Q: The starting design is a minibinder of 85 residues with this sequence: MSNLSPLEKLRYFGIRDALRIVDEKLPGLSKKEQAAARAGIADYVLRIIEENPGISEEEVDEILRELEEKPGEVLERYEEERKNQ

Its target is a MafI family immunity protein from Cupriavidus: MTADPDHYAKLEKLLRDALDQVSTVLPERDKTDVSEYLDYGEYGVAYELLTFVLDKQQIAHPKELRQAGGEMGLLE

Here is the predicted structure of the unmutated complex.
């Protein structure tokens, strides 16, 4: 369970890249909330919120989002 | 989109509400305490989702109402339950 600094940096980059790719189609509130969770280091929460919003709008998940989910064991 | 399942409703509103609830209902917290409260509420919501895949809409509505009305009490109760496992 010991956190690897490279692991968190990788997660943050993946999630911010995913957010950037879909930011123009997200409601402003959702975009802001995901970004705030990332700012606080709550990567699992940011992932959950972003995946929910994209699923609700039936927008395809960016590859980076799926990769972040895999890294965190949250896929499926 | 307006026809959310109970689990979708809890995930969407519970997680989103954590950000606003801390700012509006738990004044006087330091920045560190605010971050912990947001994480605590989100963790609480995600735990319920994981443990109750068959949760009813009525149960979800009660959880969301309780968080809106008395988030500090909900957090205290959740923290105590975790310690008493």
């Amino acid at each position: 369970m010991t956190a690897d600094p490279d692991h968190y940096a990788k997660l943050e980059k993946l999630l911010r890249d995913a957010l950037d790719q879909v930011s123009t189609v997200l409601p402003e509130r959702d975009k802001t909330d995901v970004s705030e969770y990332l700012d606080y280091g709550e990567y699992g929460v940011a992932y959950e919120l972003l995946t929910f919003v994209l699923d609700k709008q039936q927008i395809a998940h960016p590859k980076e989002l799926r990769q972040a989910g895999g890294e965190m064991g949250l896929l499926e | 989109m307006s026809n959310l399942s109970p689990l979708e409703k809890l995930r969407y509103f519970g997680i989103r509400d954590a950000l606003r609830i801390v700012d509006e209902k738990l004044p006087g917290l330091s920045k560190k305490e605010q971050a912990a409260a947001r994480a605590g509420i989100a963790d609480y919501v995600l735990r319920i989702i994981e443990e109750n895949p068959g949760i009813s809409e009525e149960e979800v509505d009660e959880i969301l109402r309780e968080l809106e009305e008395k988030p500090g009490e909900v957090l205290e109760r959740y923290e105590e339950e975790r310690k008493n496992q």

How does the binder sit?

A: Its first helix lays Tyr12 against target Phe52 and Val53, and Ile15 and Leu19 against target Tyr37, while Arg11 forms a salt bridge with target Glu48. Its second helix meets target Tyr40, Val45 and Glu48. All structures here are computed models, and the binding outcomes are predictions drawn from them, not measurements. Each variant is compared with the incumbent, the best design so far.

Q: What happens when binder Tyr12 goes to Met?

A: The variant is a poorer predicted binder. Tyrosine rests on target Phe52 and Val53, whereas the methionine variant cannot be placed reliably. A flexible chain may be a poor substitute for a flat ring here.

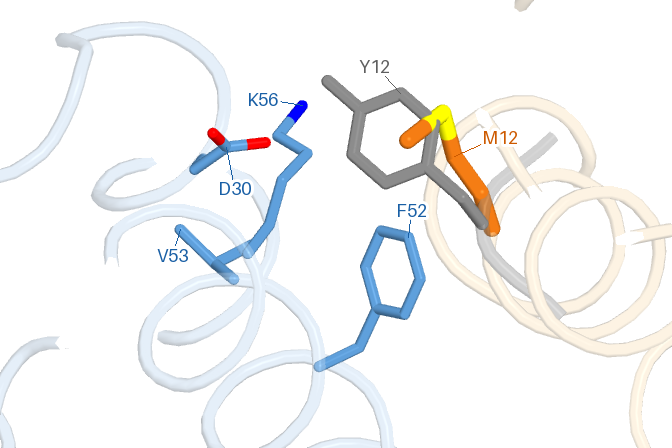
Tyr12 to Met, laid onto the earlier pose, with the old side chain gray, the new one orange, and target Asp30, Phe52, Val53 and Lys56 blue. Here and below, any dashes link polar atoms that lie close in one sampled model; the text counts only contacts that most of the models share.

Q: And Ile15 to Ser?

A: Also a poorer predicted binder, with no dependable pose. Isoleucine lies against target Tyr37 and hydrogen-bonds to it through the backbone. Small, polar serine probably leaves that ring less covered.

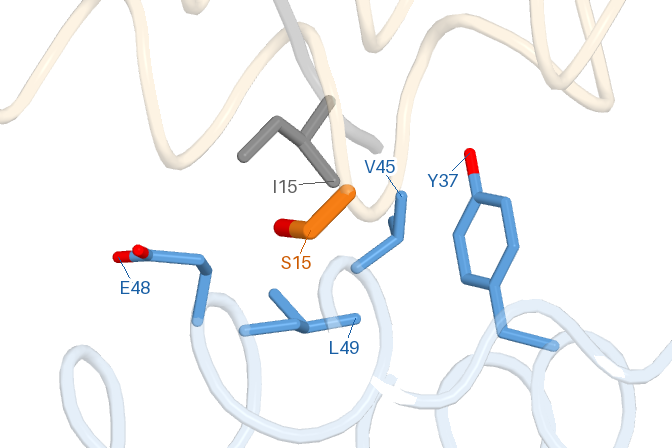
Ile15 to Ser, overlaid on the earlier pose, near target Tyr37, Val45, Glu48 and Leu49.

Q: What about Ile15 to Leu, Ala39 to Gly and Leu67 to Ile together?

A: They give a better predicted binder, which becomes the incumbent. Leu15 keeps the backbone hydrogen bond to target Tyr37, but its side chain now nestles against hydrophobic target Val45 and Leu49. Binder Met1 also gains target Val53. Position 39, in the second helix, only grazes target Glu42 either way, and position 67, in the third, makes no lasting contact. Leu15 looks the likeliest contributor, but no swap is isolated.

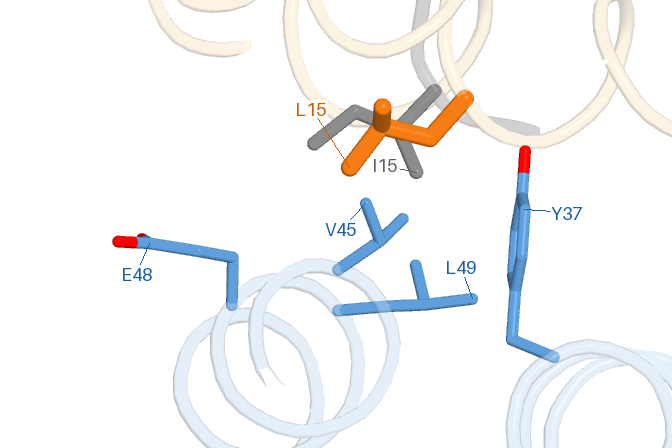
Ile15 to Leu beside target Tyr37, Val45, Glu48 and Leu49.

Q: How does Leu19 to Ala fare?

A: It makes a poorer predicted binder. Leucine spans target Asp33, Glu36, Tyr37 and Tyr40. Alanine is presumably too short to fill that space, and the variant's placement is uncertain.

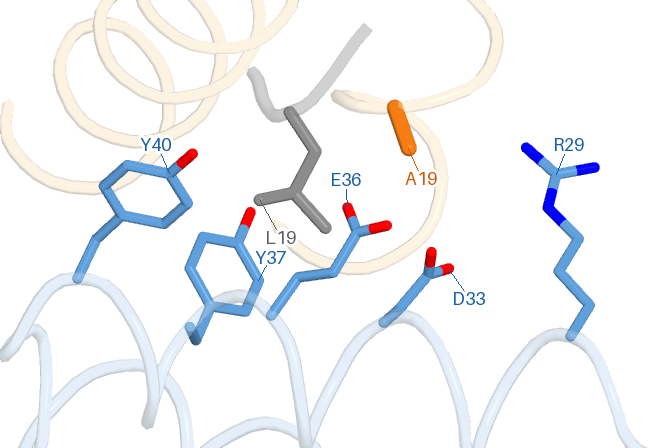
Leu19 to Ala among target Arg29, Asp33, Glu36, Tyr37 and Tyr40.

Q: What does Asp43 to Gln do in the binder's second helix?

A: It yields a far better predicted binder and is carried forward. Aspartate has no stable partner on the target, while glutamine hydrogen-bonds to target Glu42 and leans on Val45. Removing a negative charge near a glutamate, and adding reach and a hydrogen-bond donor, plausibly explains the gain. Binder Ala35 and Leu46 also pick up target Tyr40 and Val45, respectively, although the binder's N-terminal end loses some packing on target Val53 and Lys56.

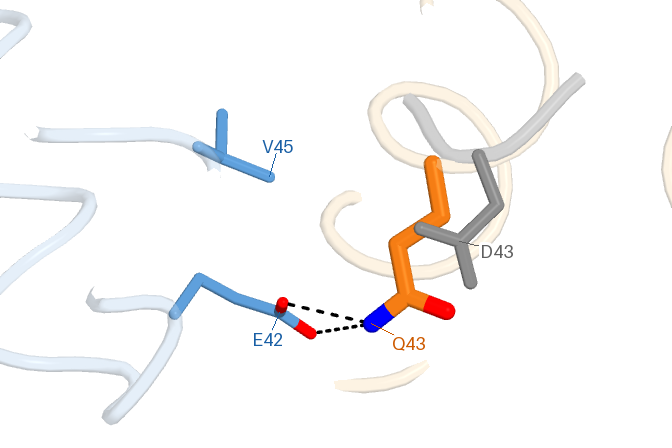
Asp43 to Gln next to target Glu42 and Val45.

Q: And Leu19 to Ser?

A: This is a far poorer predicted binder, without a trustworthy pose. Like alanine, serine probably cannot cover the stretch from target Asp33 to Tyr40, and its hydroxyl offers the tyrosine rings little hydrophobic surface.

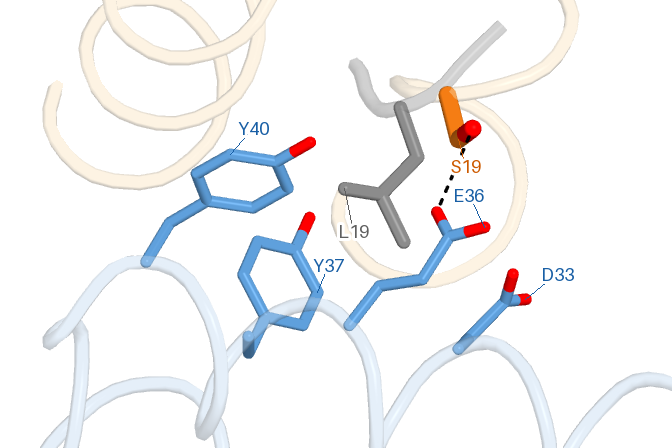
Leu19 to Ser facing target Asp33, Glu36, Tyr37 and Tyr40.

Q: Suppose Tyr12 to Val, Leu19 to Arg and Ala42 to Val are combined?

A: The result is a poorer predicted binder, and its pose shifts. Val12 keeps target Phe52 but loses tyrosine's hold on Asp30, Leu49 and Val53. Arg19 trades leucine's packing for salt bridges with target Asp33 and Glu36. Val42 touches target Val45 but no longer Tyr37. The new charge pairs apparently do not repay the lost packing, though no single swap can be blamed.

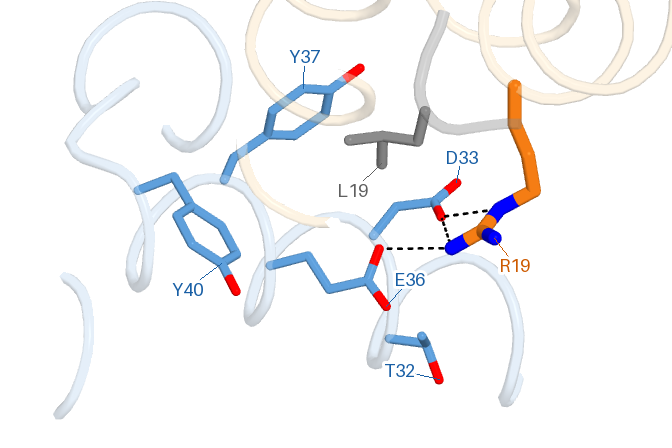
Leu19 to Arg with target Thr32, Asp33, Glu36, Tyr37 and Tyr40.

Q: What about Ile41 to Leu?

A: A poorer predicted binder. Neither side chain at this second-helix position steadily touches the target. Binder Arg20 loses its salt bridge with target Asp33, but the contacts offer no direct explanation.

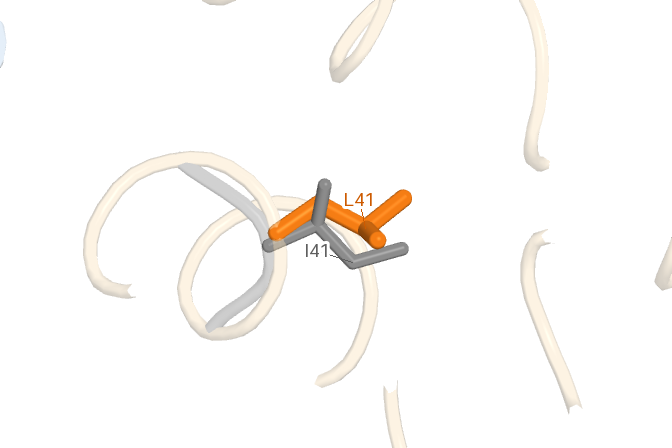
Ile41 to Leu, with no target residue near enough to draw.

Q: And Gln43 to Thr?

A: That swap produces a far poorer predicted binder. The hydrogen bond to target Glu42 disappears, and threonine merely brushes Val45. Since threonine is also neutral, glutamine's advantage seems to involve reach as well as charge.

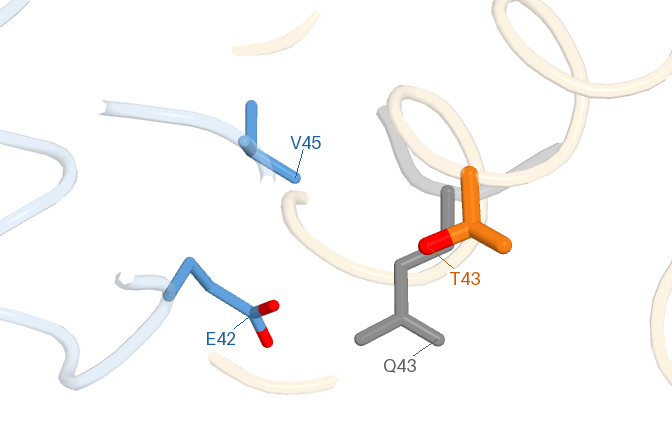
Gln43 to Thr beside target Glu42 and Val45.

Q: How does Ala42 to Val do alone?

A: It is a far poorer predicted binder. Alanine tucks its methyl group from the second helix against target Tyr37 and Val45. With valine no convincing pose emerges, suggesting too little room for a branched side chain.

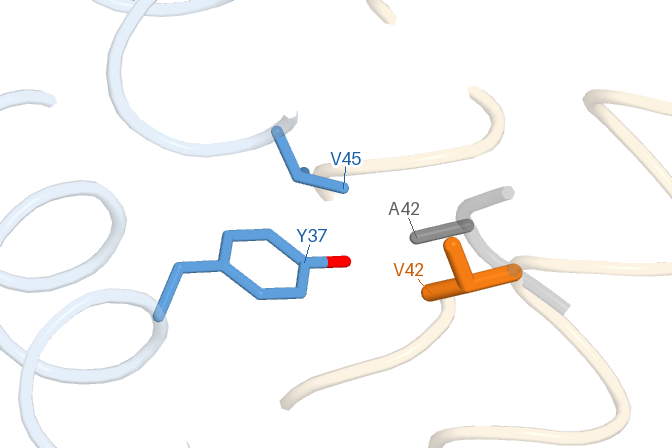
Ala42 to Val against target Tyr37 and Val45.

Q: And Tyr12 to Val alone?

A: Again a far poorer predicted binder, with uncertain placement. In the incumbent, tyrosine hydrogen-bonds to target Asp30 and covers Leu49, Phe52 and Val53, a span valine probably cannot match. Each valine swap fares worse alone than the earlier combination, so these effects do not simply add.

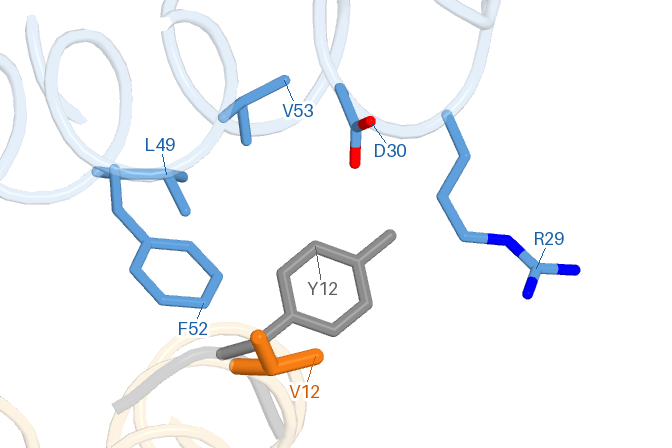
Tyr12 to Val, laid onto the earlier pose, near target Arg29, Asp30, Leu49, Phe52 and Val53.

Q: What about Tyr12 to Phe?

A: Even this gives a far poorer predicted binder. Phenylalanine lacks only the hydroxyl, yet it loses the hydrogen bond to target Asp30 and retains just Phe52. Binder Leu15 and Leu19 lose some packing too, although binder Arg16 gains salt bridges with target Asp30 and Asp33. The hydroxyl may anchor the ring and help seat the helix.

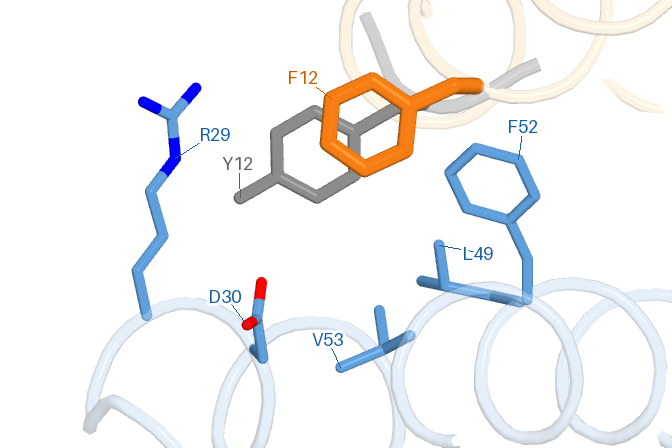
Tyr12 to Phe among target Arg29, Asp30, Leu49, Phe52 and Val53.

Q: What comes of Arg11 to Gln?

A: A better predicted binder, and the new incumbent. The salt bridge with target Glu48 gives way to a hydrogen bond with that residue's backbone. Contact with target Phe52 remains, and binder Met1 regains target Val53. A shorter, neutral amide may fit more neatly here, and a salt bridge need not be worth more than a well-placed hydrogen bond.

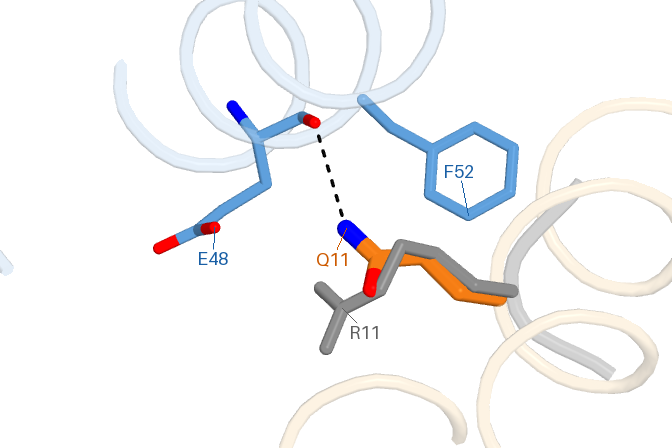
Arg11 to Gln next to target Glu48 and Phe52.

Q: With Gln11 in place, how does Tyr12 to Val fare?

A: It still makes a far poorer predicted binder that cannot be positioned reliably. The glutamine evidently does not compensate for removing tyrosine's hydrogen bond to target Asp30 and its packing against Phe52 and Val53.

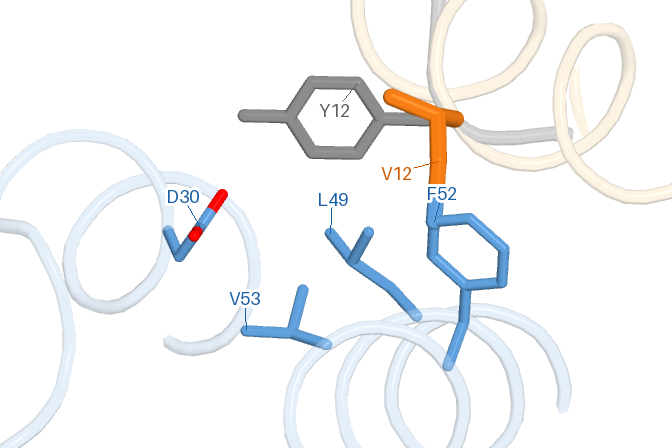
Tyr12 to Val with target Asp30, Leu49, Phe52 and Val53.

Q: And Leu19 to Met?

A: The variant is a far poorer predicted binder. Methionine keeps target Asp33, Glu36 and Tyr37 but misses Tyr40. Binder Arg20 also loses its salt bridge, and binder Met1 lets go of target Phe52 and Val53. Leucine's branched shape seems to matter beyond its size and hydrophobicity.

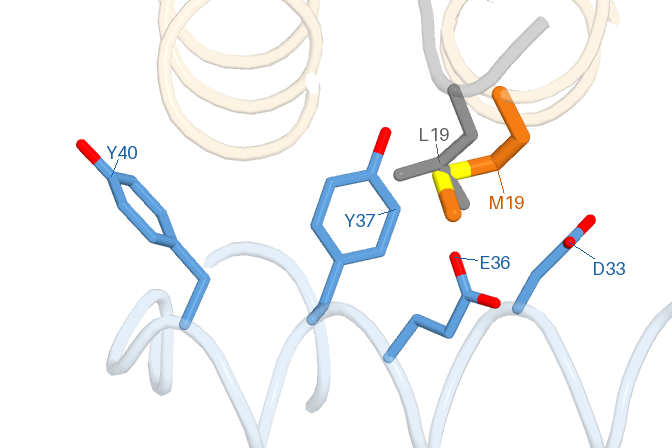
Leu19 to Met facing target Asp33, Glu36, Tyr37 and Tyr40.

Q: What does Ala35 to Ile do?

A: It gives a comparable predicted binder, so the incumbent stays. Both side chains rest on target Tyr40 from the second helix. Binder Arg38 gains a hydrogen bond to that tyrosine and binder Arg20 a salt bridge with target Glu36, while binder Met1 loses target Val53. The added contacts bring no clear benefit.

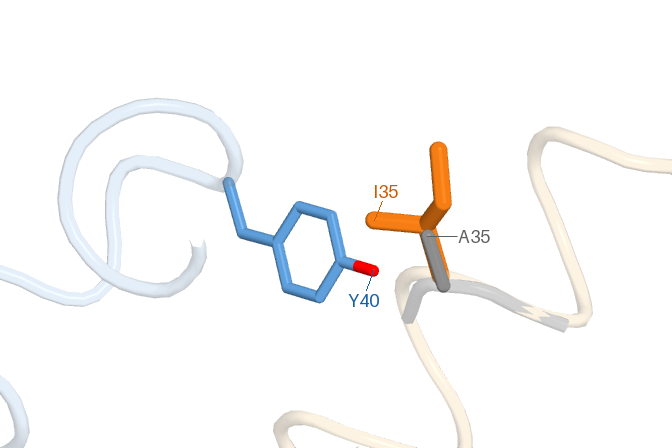
Ala35 to Ile beside target Tyr40.

Q: Which design comes out best overall?

A: The one carrying Arg11 to Gln, Ile15 to Leu, Ala39 to Gly, Asp43 to Gln and Leu67 to Ile. It is a far better predicted binder than the start, with a confidently modelled interface. Its sequence is: MSNLSPLEKLQYFGLRDALRIVDEKLPGLSKKEQAAARGGIAQYVLRIIEENPGISEEEVDEILREIEEKPGEVLERYEEERKNQ

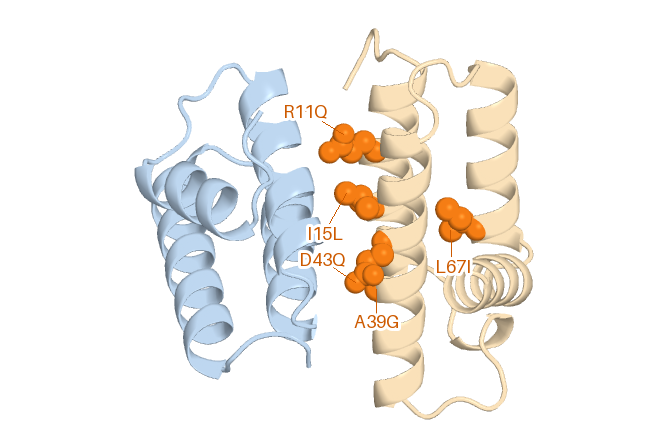
The final complex, with the target pale blue, the binder pale orange and the side chains that differ from the start as orange spheres.

Q: So what does this target want from a binder?

A: The predictions favor closely fitted hydrophobic side chains flanked by neutral hydrogen bonders. On the binder's first helix, that means tyrosine at 12, linking target Asp30 with Phe52 and Val53, leucine at 19 against target Tyr37 and Tyr40, and glutamine at 11 for the backbone of target Glu48. Leucine at 15 appears to suit target Val45 and Leu49, though it arrives only with other swaps. On the second helix, they favor small alanine at 42 and, at 43, a glutamine long enough to reach target Glu42, while position 35 tolerates more bulk.

The predictions argue against replacing binder Tyr12 or Leu19 even with similar residues, placing serine at 15, enlarging 42 to valine, or using aspartate or threonine at 43. They also favor keeping Ile41, although it makes no steady contact with the target.